# Nanobody changes at a helix-and-loop site on a GerMN domain protein

The site on the GerMN domain-containing protein of *Clostridioides difficile* posed a mixed chemical problem. A helix and an adjoining loop placed leucine, isoleucine and valine among carboxylates, hydroxyls and exposed backbone. A binder had to cover the nonpolar surface while supplying partners for polar groups that would lose contact with water.

Target sequence: MYSFDVDKTDLIENKVDLNKIDENTLFEELQKLKVVPESAKLNSFTTKDIDGVKTGILDVSSDFTKSNLGSDAETLMLDSVARTYIKNMNVEQIKITVDGSNYESGHIVLEEGDYLK

Starting nanobody: QVQLVESGGGSVQAGGSLRLSCAASGSISSFDVMGWFRQAPGKEREGVAALTTDDTYKYYANSVKGRFTVSLDNAKNTVYLQMNSLKPEDTALYYCAAVERYYGEALDPSEYAYWGQGTQVTVSA

A model of the two together, with the target as the first chain:
């Protein structure tokens, strides 16, 4: 599990014992770590091969983008989520969508071809 | 010491397109973020678009979202700004900037340490 430290502008690896590791338990644990807003929902997680790269498609609700974070902190939040799923879900990269559309917050735009690693 | 040189400015009618280039004199891998800023006469310099130098995250001002695209070519140490659907309000001197590490906001000009001299973009009605 990965969280972040805004003051250090860095990721923090957390060892967490989960009874079951899947897309839902990872999302819930990220909420407990305050990486992901507690009001956000995971709509779906699917995997596919994009240009030979195993990709996790992580679709979240709009509340996912409603953190009160600056650009640096939101970047770290997204990195924390991506690395958590890459480490635990046997994928090489993550695409985050918001209710089926490309991720867009008040700070960050992830376009159709943008993947997190 | 890395130097930044902008090019690609010019005059265009509203609805037109321009592509700006920012060539760095050395490797951009030491920078956390590079970006484009603009200043119209009598106005403060404002953030337009920026990206992390690993090409993962991109930041846009609300006024340019959907019209402007920032990108980079690591092999050429060059950052680009593709400006589409240009409006007279986009008329300004456009600057390229970079910094080793930013805190808070990627589009805040006070975060940036290295600046180009600027390239003029003029959009006529």
């Amino acid at each position: 599990m990965y969280s972040f430290d805004v003051d250090k502008t860095d990721l923090i690896e957390n060892k967490v014992d989960l009874n079951k590791i899947d897309e839902n338990t990872l999302f819930e644990e990220l909420q407990k770590l305050k990486v992901v807003p507690e009001s956000a929902k995971l709509n779906s997680f699917t995997t596919k091969d994009i240009d030979g790269v195993k990709t996790g498609i992580l679709d979240v609700s709009s509340d996912f983008t409603k953190s009160n974070l600056g650009s640096d902190a939101e970047t770290l939040m997204l990195d924390s989520v991506a690395r958590t799923y890459i480490k635990n879900m046997n994928v090489e990269q993550i695409k985050i969508t918001v209710d089926g559309s490309n991720y867009e917050s008040g700070h960050i735009v992830l376009e159709e071809g943008d993947y997190l690693k | 010491q890395v130097q930044l040189v902008e090019s690609g400015g010019g005059s265009v009618q509203a609805g037109g397109s321009l592509r700006l280039s920012c060539a760095a004199s050395g490797s951009i891998s030491s920078f956390d973020v590079m970006g484009w800023f603009r200043q119209a006469p009598g106005k403060e310099r404002e953030g337009v678009a920026a990206l992390t130098t690993d090409d993962t995250y991109k930041y846009y001002a609300n006024s340019v979202k959907g019209r402007f695209t920032v990108s980079l070519d690591n092999a050429k140490n060059t950052v680009y700004l593709q400006m589409n659907s240009l409006k007279p309000e986009d008329t300004a001197l456009y600057y390229c900037a970079a910094v080793e590490r930013y805190y808070g906001e990627a589009l805040d000009p006070s975060e940036y340490a290295y600046w180009g001299q600027g390239t003029q973009v003029t959009v006529s009605a």

None of these binders was made or assayed, and all structures and effects on binding are predictions. Residues are numbered sequentially along each chain, without an antibody numbering scheme.

In the starting model, the binder's CDR2 spanned the helix and loop through Tyr57, Lys58 and Tyr59, with framework Tyr60 and Lys65 also against the loop. CDR3 residues 101 to 106 gathered around target Thr9, Ser71 and Asp72. Each trial was built on and compared with the current lead, initially this design.

## Trial 1: R101L + Y103N

R101L + Y103N was expected to reduce affinity and was set aside. Both CDR3 residues had rested against target Thr9, to which Arg101 also hydrogen bonded. Leucine has no side-chain donor and asparagine offers less surface than tyrosine, but the variant could not be placed reliably enough to confirm either loss.

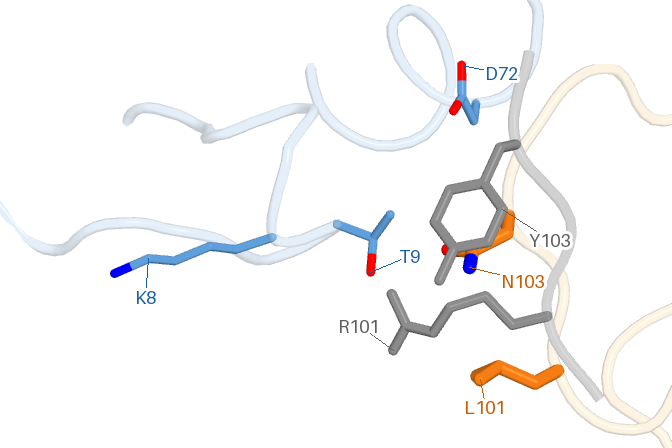
Y103N and R101L near target Lys8, Thr9 and Asp72, with old side chains in gray, new ones in orange and target residues in blue. In every panel, a dashed line is a polar contact in that particular model; some don't hold up in repeat predictions, and the text doesn't count them.

## Trial 2: Y103G

On its own, Y103G was also expected to reduce affinity. It removed the ring that had lain against target Thr9, and no dependable binding arrangement emerged. Lost packing or a more flexible CDR3 could have been responsible, and the current lead kept its tyrosine.

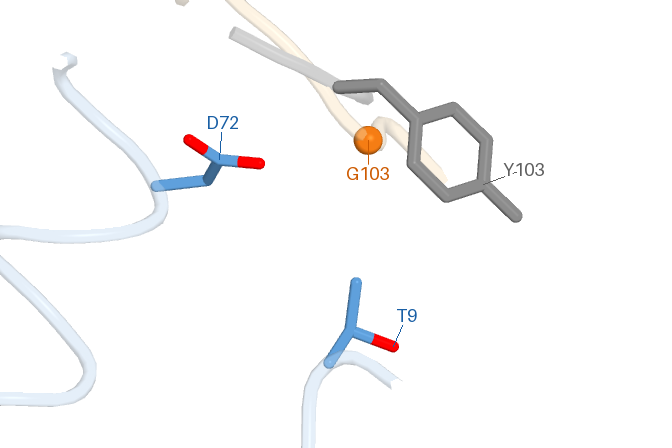
Y103G beside target Thr9 and Asp72.

## Trial 3: Y102R + Y103F + G104Y

Expected affinity fell with Y102R + Y103F + G104Y, which was not adopted. Binder Tyr102 had covered target Ser71 and Asp72, while the Gly104 backbone hydrogen bonded to both. Arginine could in principle pair with the aspartate, but it arrived with a new ring at 104 and a lost hydroxyl at 103, and the resulting contacts were uncertain.

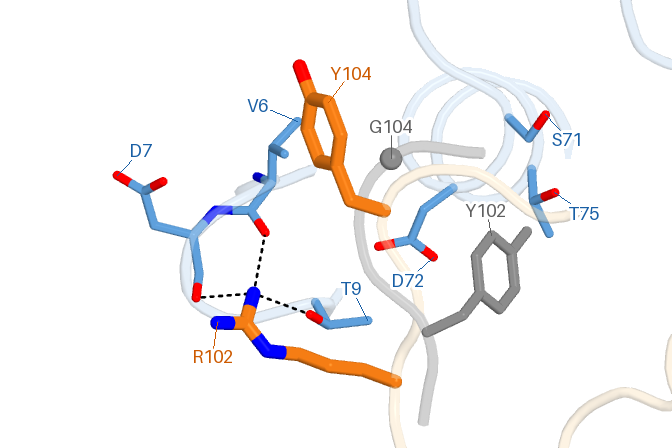
Y102R and G104Y among target residues including Thr9, Ser71, Asp72 and Thr75.

## Trial 4: L107G

The single change L107G was expected to reduce affinity, so the current lead stood. Binder Leu107 in CDR3 had made no persistent contact with the target, and the variant's position was unresolved. The contacts did not explain the result, although an effect on loop shape was plausible.

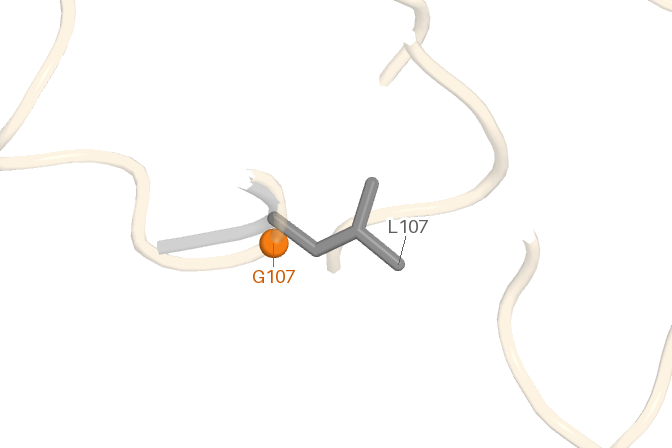
L107G overlaid on the earlier design's pose, with no target residue near enough to draw.

## Trial 5: Y59N + R101T

Y59N + R101T lowered expected affinity and was dropped. Binder Tyr59 had matched the site's mixed chemistry, touching target Ser71 and Ile108 while hydrogen bonding to Thr75. Asparagine was probably too short to do both, and threonine at 101 may not have reached target Thr9. No trustworthy complex was available to check either inference.

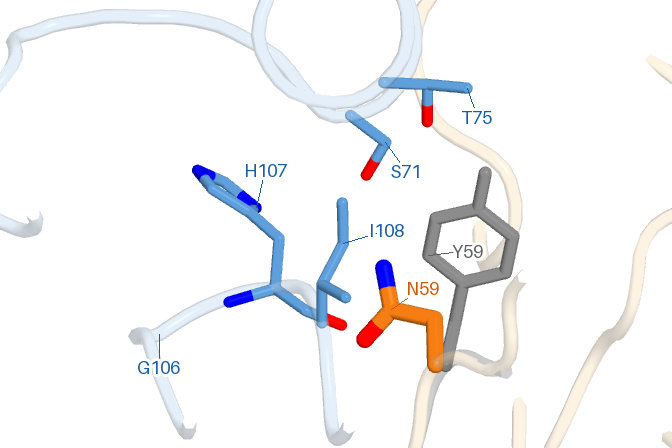
Y59N overlaid on the earlier pose near target Ser71, Thr75, His107 and Ile108.

## Trial 6: Y59L + Y102R + G104D

Reduced affinity was likewise expected for Y59L + Y102R + G104D, which was discarded. Leucine lacked the hydroxyl for bonding to target Thr75, arginine replaced a contacting ring, and aspartate brought negative charge to a position beside target Asp72. With the binding geometry undetermined, each remained a possible cause.

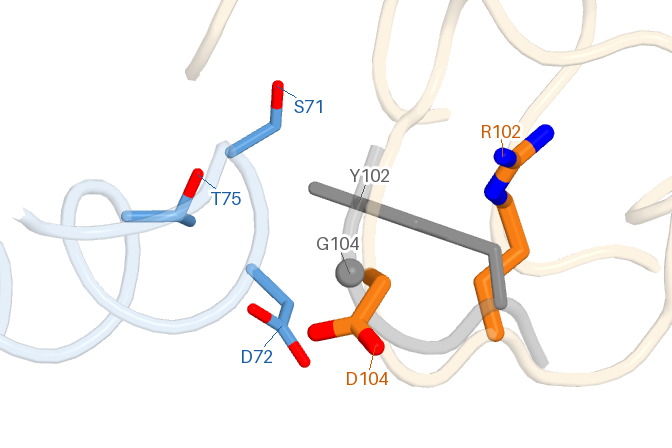
G104D and Y102R superimposed on the earlier pose beside target Ser71, Asp72 and Thr75.

## Trial 7: K58V + R101D + Y102G

K58V + R101D + Y102G was expected to reduce affinity and went no further. Binder Lys58 had paired its backbone with target Val109 and formed a salt bridge to Asp114, which valine could not supply. Losing two positive charges and adding a negative one may have suited this acidic site poorly. However, the ring at 102 was also removed, and no clear binding mode was found.

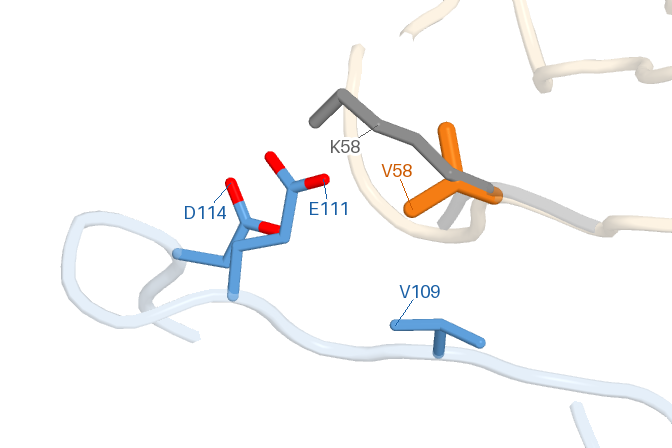
K58V overlaid on the earlier pose near target Val109, Glu111 and Asp114.

## Trial 8: Y59E + Y102H

With Y59E + Y102H, expected affinity declined and the current lead was retained. Glutamate put a charge where a ring had met nonpolar target Ile108, and histidine offered a smaller ring to Ser71 and Asp72. Burying that charge could have been costly, although the model was too uncertain to show it.

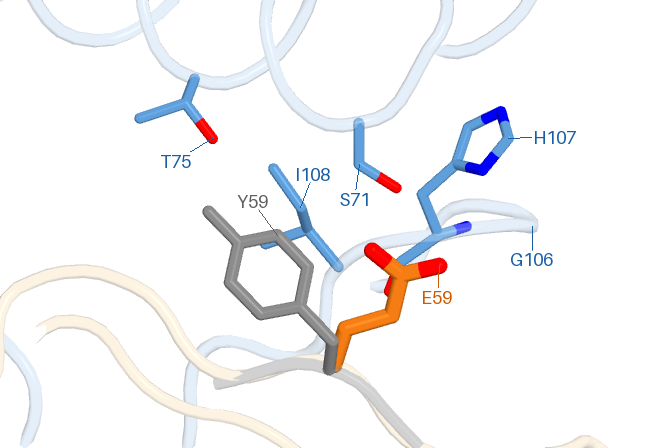
Y59E superimposed on the earlier pose beside target Ser71, Thr75, His107 and Ile108.

## Trial 9: Y59N + G104T

The pair Y59N + G104T was expected to reduce affinity and was not kept. It again removed the tyrosine linking the target's helix and loop, while adding a branched side chain near target Asp72. The new contacts were unresolved, and the two effects could not be separated.

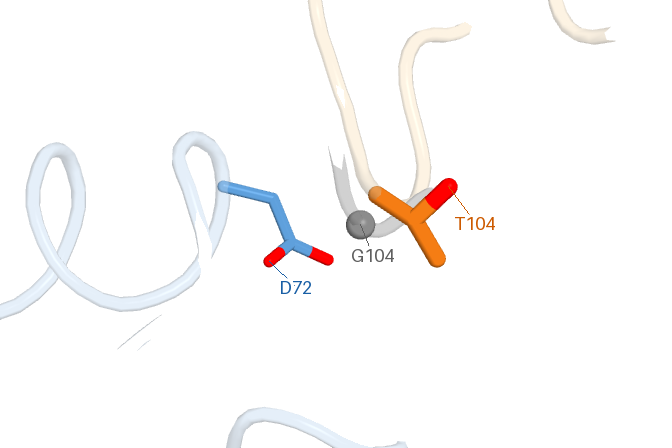
G104T overlaid on the earlier pose next to target Asp72.

## Trial 10: T56I

T56I was expected to leave affinity essentially unchanged, and the current lead remained. Threonine and isoleucine at this CDR2 position both only grazed target Leu110, Tyr115 and Leu116. A nonpolar side chain suited those neighbors but apparently lay too far out to benefit.

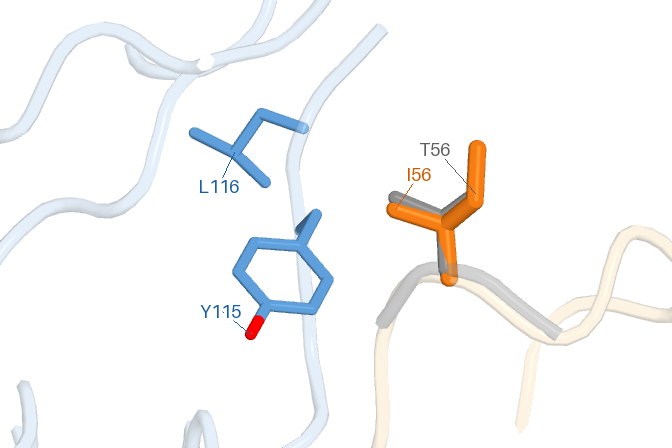
T56I near target Tyr115 and Leu116.

## Trial 11: K58H + Y59F + G104F

A loss of affinity was expected from K58H + Y59F + G104F, which was set aside. Mostly neutral histidine was a poor substitute in the salt bridge to target Asp114, and Phe59 could not hydrogen bond to Thr75. Added bulk at 104 and an unreliable placement prevented any conclusion about the tyrosine hydroxyl alone.

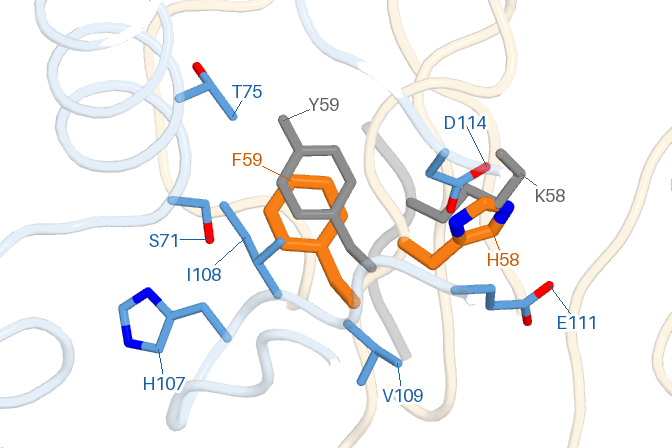
Y59F and K58H among target residues including Thr75, Ile108, Val109 and Asp114.

## Trial 12: G104I + L107G

G104I + L107G was expected to enhance affinity greatly and became the current lead. Binder Ile104 still made backbone hydrogen bonds to target Ser71 and Asp72, while Gly107 had no lasting target contact. Nearby, binder Tyr103 gained packing against target Thr75 and Leu76 as Tyr102 withdrew from Ser71 and Asp72. Binder Lys65 exchanged its salt bridge to target Glu104 for a hydrogen bond to the Gly106 backbone.

L107G alone had been unfavorable, so either isoleucine outweighed it or the two cooperated. A more constrained residue at 104 and a freer one at 107 may have reseated CDR3 on the helix, but G104I was not examined alone.

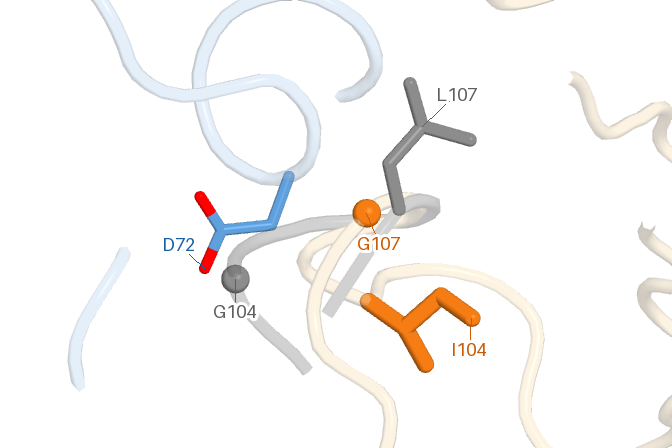
G104I and L107G with target Asp72, the old binder overlaid on the new pose.

## Trial 13: D55N

D55N was expected to enhance affinity further and was carried forward. Both residues at this CDR2 position made only marginal contact with target Asp114. No new bond explained the gain, but replacing a carboxylate with a neutral amide may have eased repulsion, which acts beyond direct contact.

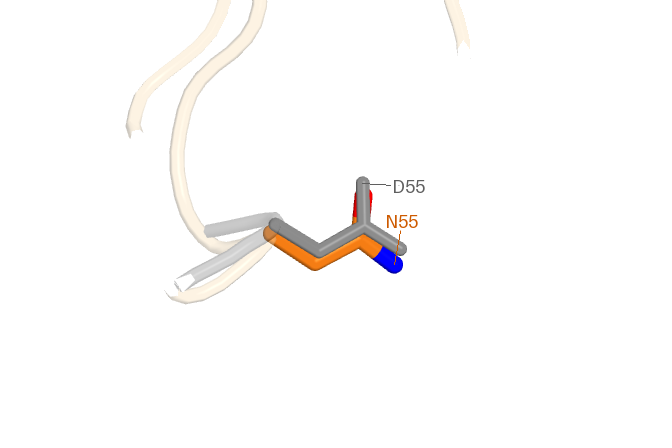
D55N, with no target residue close enough to draw.

## Trial 14: Y103P + A106G

Expected affinity dropped sharply with Y103P + A106G, and neither change was retained. In the current lead, Tyr103 lay against target Thr9, Thr75, Leu76 and Asp79 and hydrogen bonded to Asp79. Proline reached Thr9, Asp72 and Leu76 but lost Thr75 and Asp79. Binder Gly106 preserved its backbone bond to target Ser71, whereas Ile104 lost its own. The missing tyrosine seemed the likelier cause, though it was not isolated.

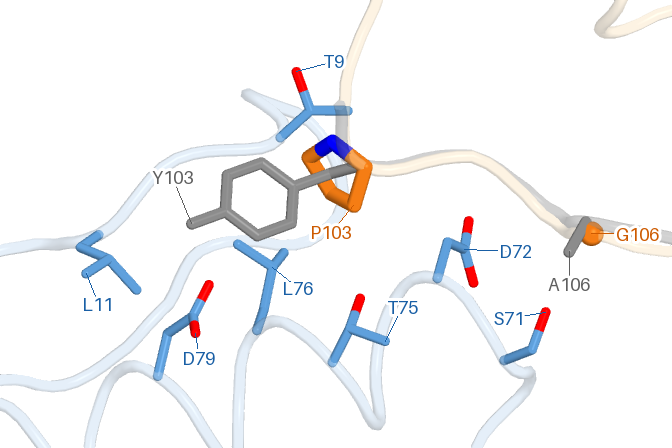
Y103P and A106G among target residues including Thr9, Ser71, Thr75, Leu76 and Asp79.

## Trial 15: Y102S + I104F + A106M

Y102S + I104F + A106M was expected to reduce affinity severely and was discarded. Binder Tyr102 had only brushed the helix, but the backbones of Ile104 and Ala106 had both bonded to target Ser71. Larger side chains might have disturbed that geometry, although no credible complex was obtained.

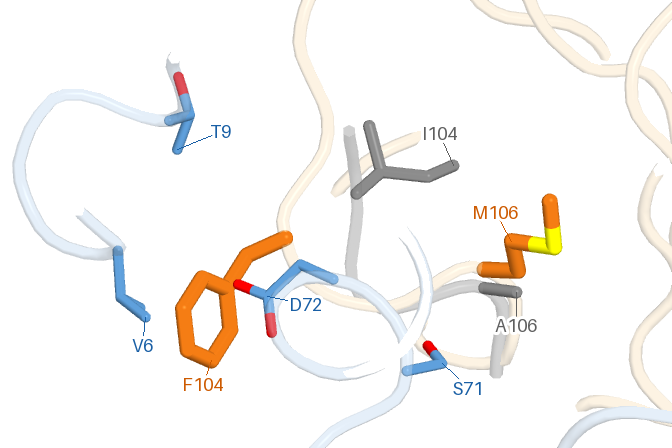
I104F and A106M overlaid on the earlier pose near target Val6, Thr9, Ser71 and Asp72.

## Trial 16: T56I + A106F + A113D

Enhanced affinity was expected for T56I + A106F + A113D, which became the current lead. Binder Phe106 kept the backbone bond to target Ser71 and added packing against His107, a suitable partner for an aromatic ring. Binder Tyr60 and Lys65 also gained contacts with His107, and Lys65 recovered its salt bridge to target Glu104. A few contacts disappeared, including that between binder Tyr57 and target Leu110.

Binder Ile56 met target Leu116 just as threonine had, and Asp113 made no stable contact. Together with the earlier neutral result for T56I, this suggested a role for Phe106 without establishing it.

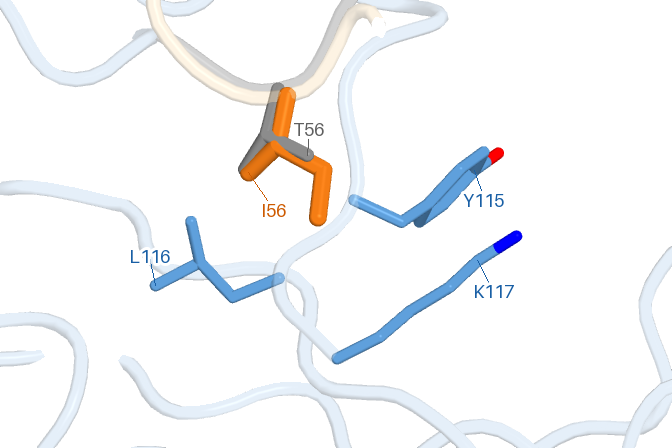
T56I beside target Tyr115, Leu116 and Lys117.

## Trial 17: Y59G

Y59G was expected to reduce affinity greatly and was rejected. Packing against target Ser71 and Ile108 and the hydrogen bond to Thr75 gave way to a glancing contact with His107. The binder shifted, and its residues 56, 57 and 60 each lost a contact with the target loop. Tyr59 therefore appeared to position its neighbors as well as make its own contacts.

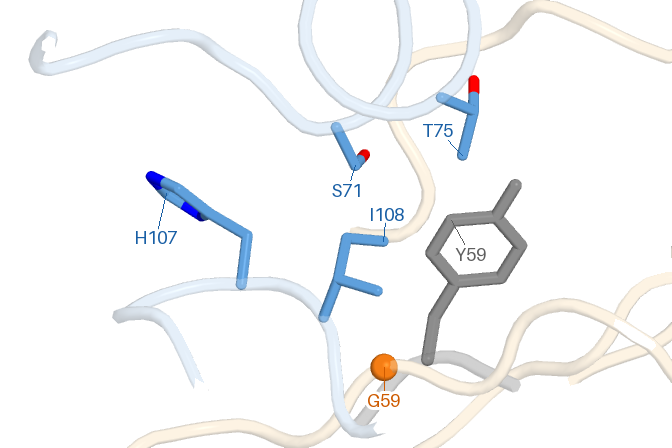
Y59G near target Ser71, Thr75, His107 and Ile108.

## Trial 18: Y57I + E105D

A large reduction in affinity was expected from Y57I + E105D, leaving the current lead in place. Binder Ile57 touched target Thr75, Ile108 and Leu110 but lost the tyrosine's reach to Leu78 and Leu116 and both hydrogen bonds to Asp79. The shorter Asp105 avoided the nearby charge of target Asp72 but gave up a bond to the Ser71 backbone. Binder Tyr59 also lost its bond to target Thr75. A new salt bridge from binder Lys58 to target Glu111 evidently did not compensate.

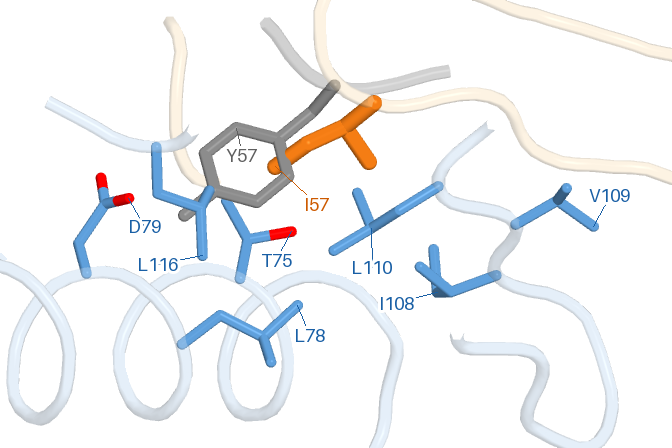
Y57I among target residues including Thr75, Leu78, Asp79, Ile108 and Leu116.

## The resulting design

The best design came from trial 16 and carried D55N + T56I + G104I + A106F + L107G + A113D. Together, these changes were expected to enhance affinity greatly over the start.

Final sequence: QVQLVESGGGSVQAGGSLRLSCAASGSISSFDVMGWFRQAPGKEREGVAALTTDNIYKYYANSVKGRFTVSLDNAKNTVYLQMNSLKPEDTALYYCAAVERYYIEFGDPSEYDYWGQGTQVTVSA

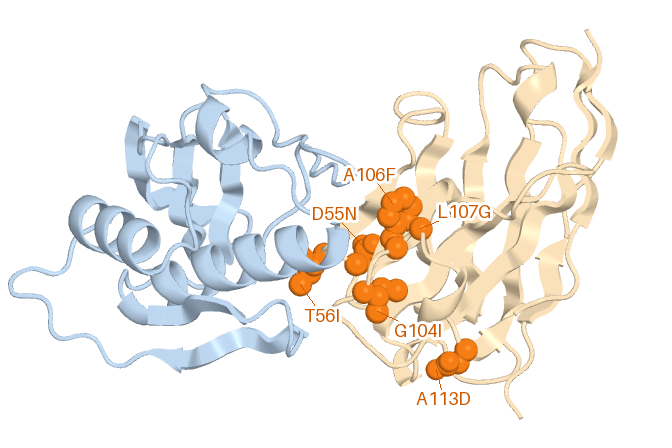
The final complex, with the target in pale blue, the binder in pale orange and side chains that differ from the start as orange spheres.

## What the predictions favored

The predictions favored tyrosines at binder positions 57, 59 and 103, whose rings covered nonpolar surface while they hydrogen bonded to target Thr75 or Asp79. Lysines at 58 and 65 complemented target Asp114 and Glu104, and binder Lys58 and Tyr60 paired backbones with the target loop. A neutral amide was preferred to an acid at 55.

In CDR3, the favored arrangement held the backbone at 104 and 106 against target Ser71 and Asp72. It combined Ile104 with Gly107 and placed an aromatic residue at 106 beside target His107, although these gains came only from grouped changes. The predictions argued against shortening the three tyrosines or introducing Gly107 alone and, less directly, against removing the positive charge at 58 or adding acids beside the target's carboxylates.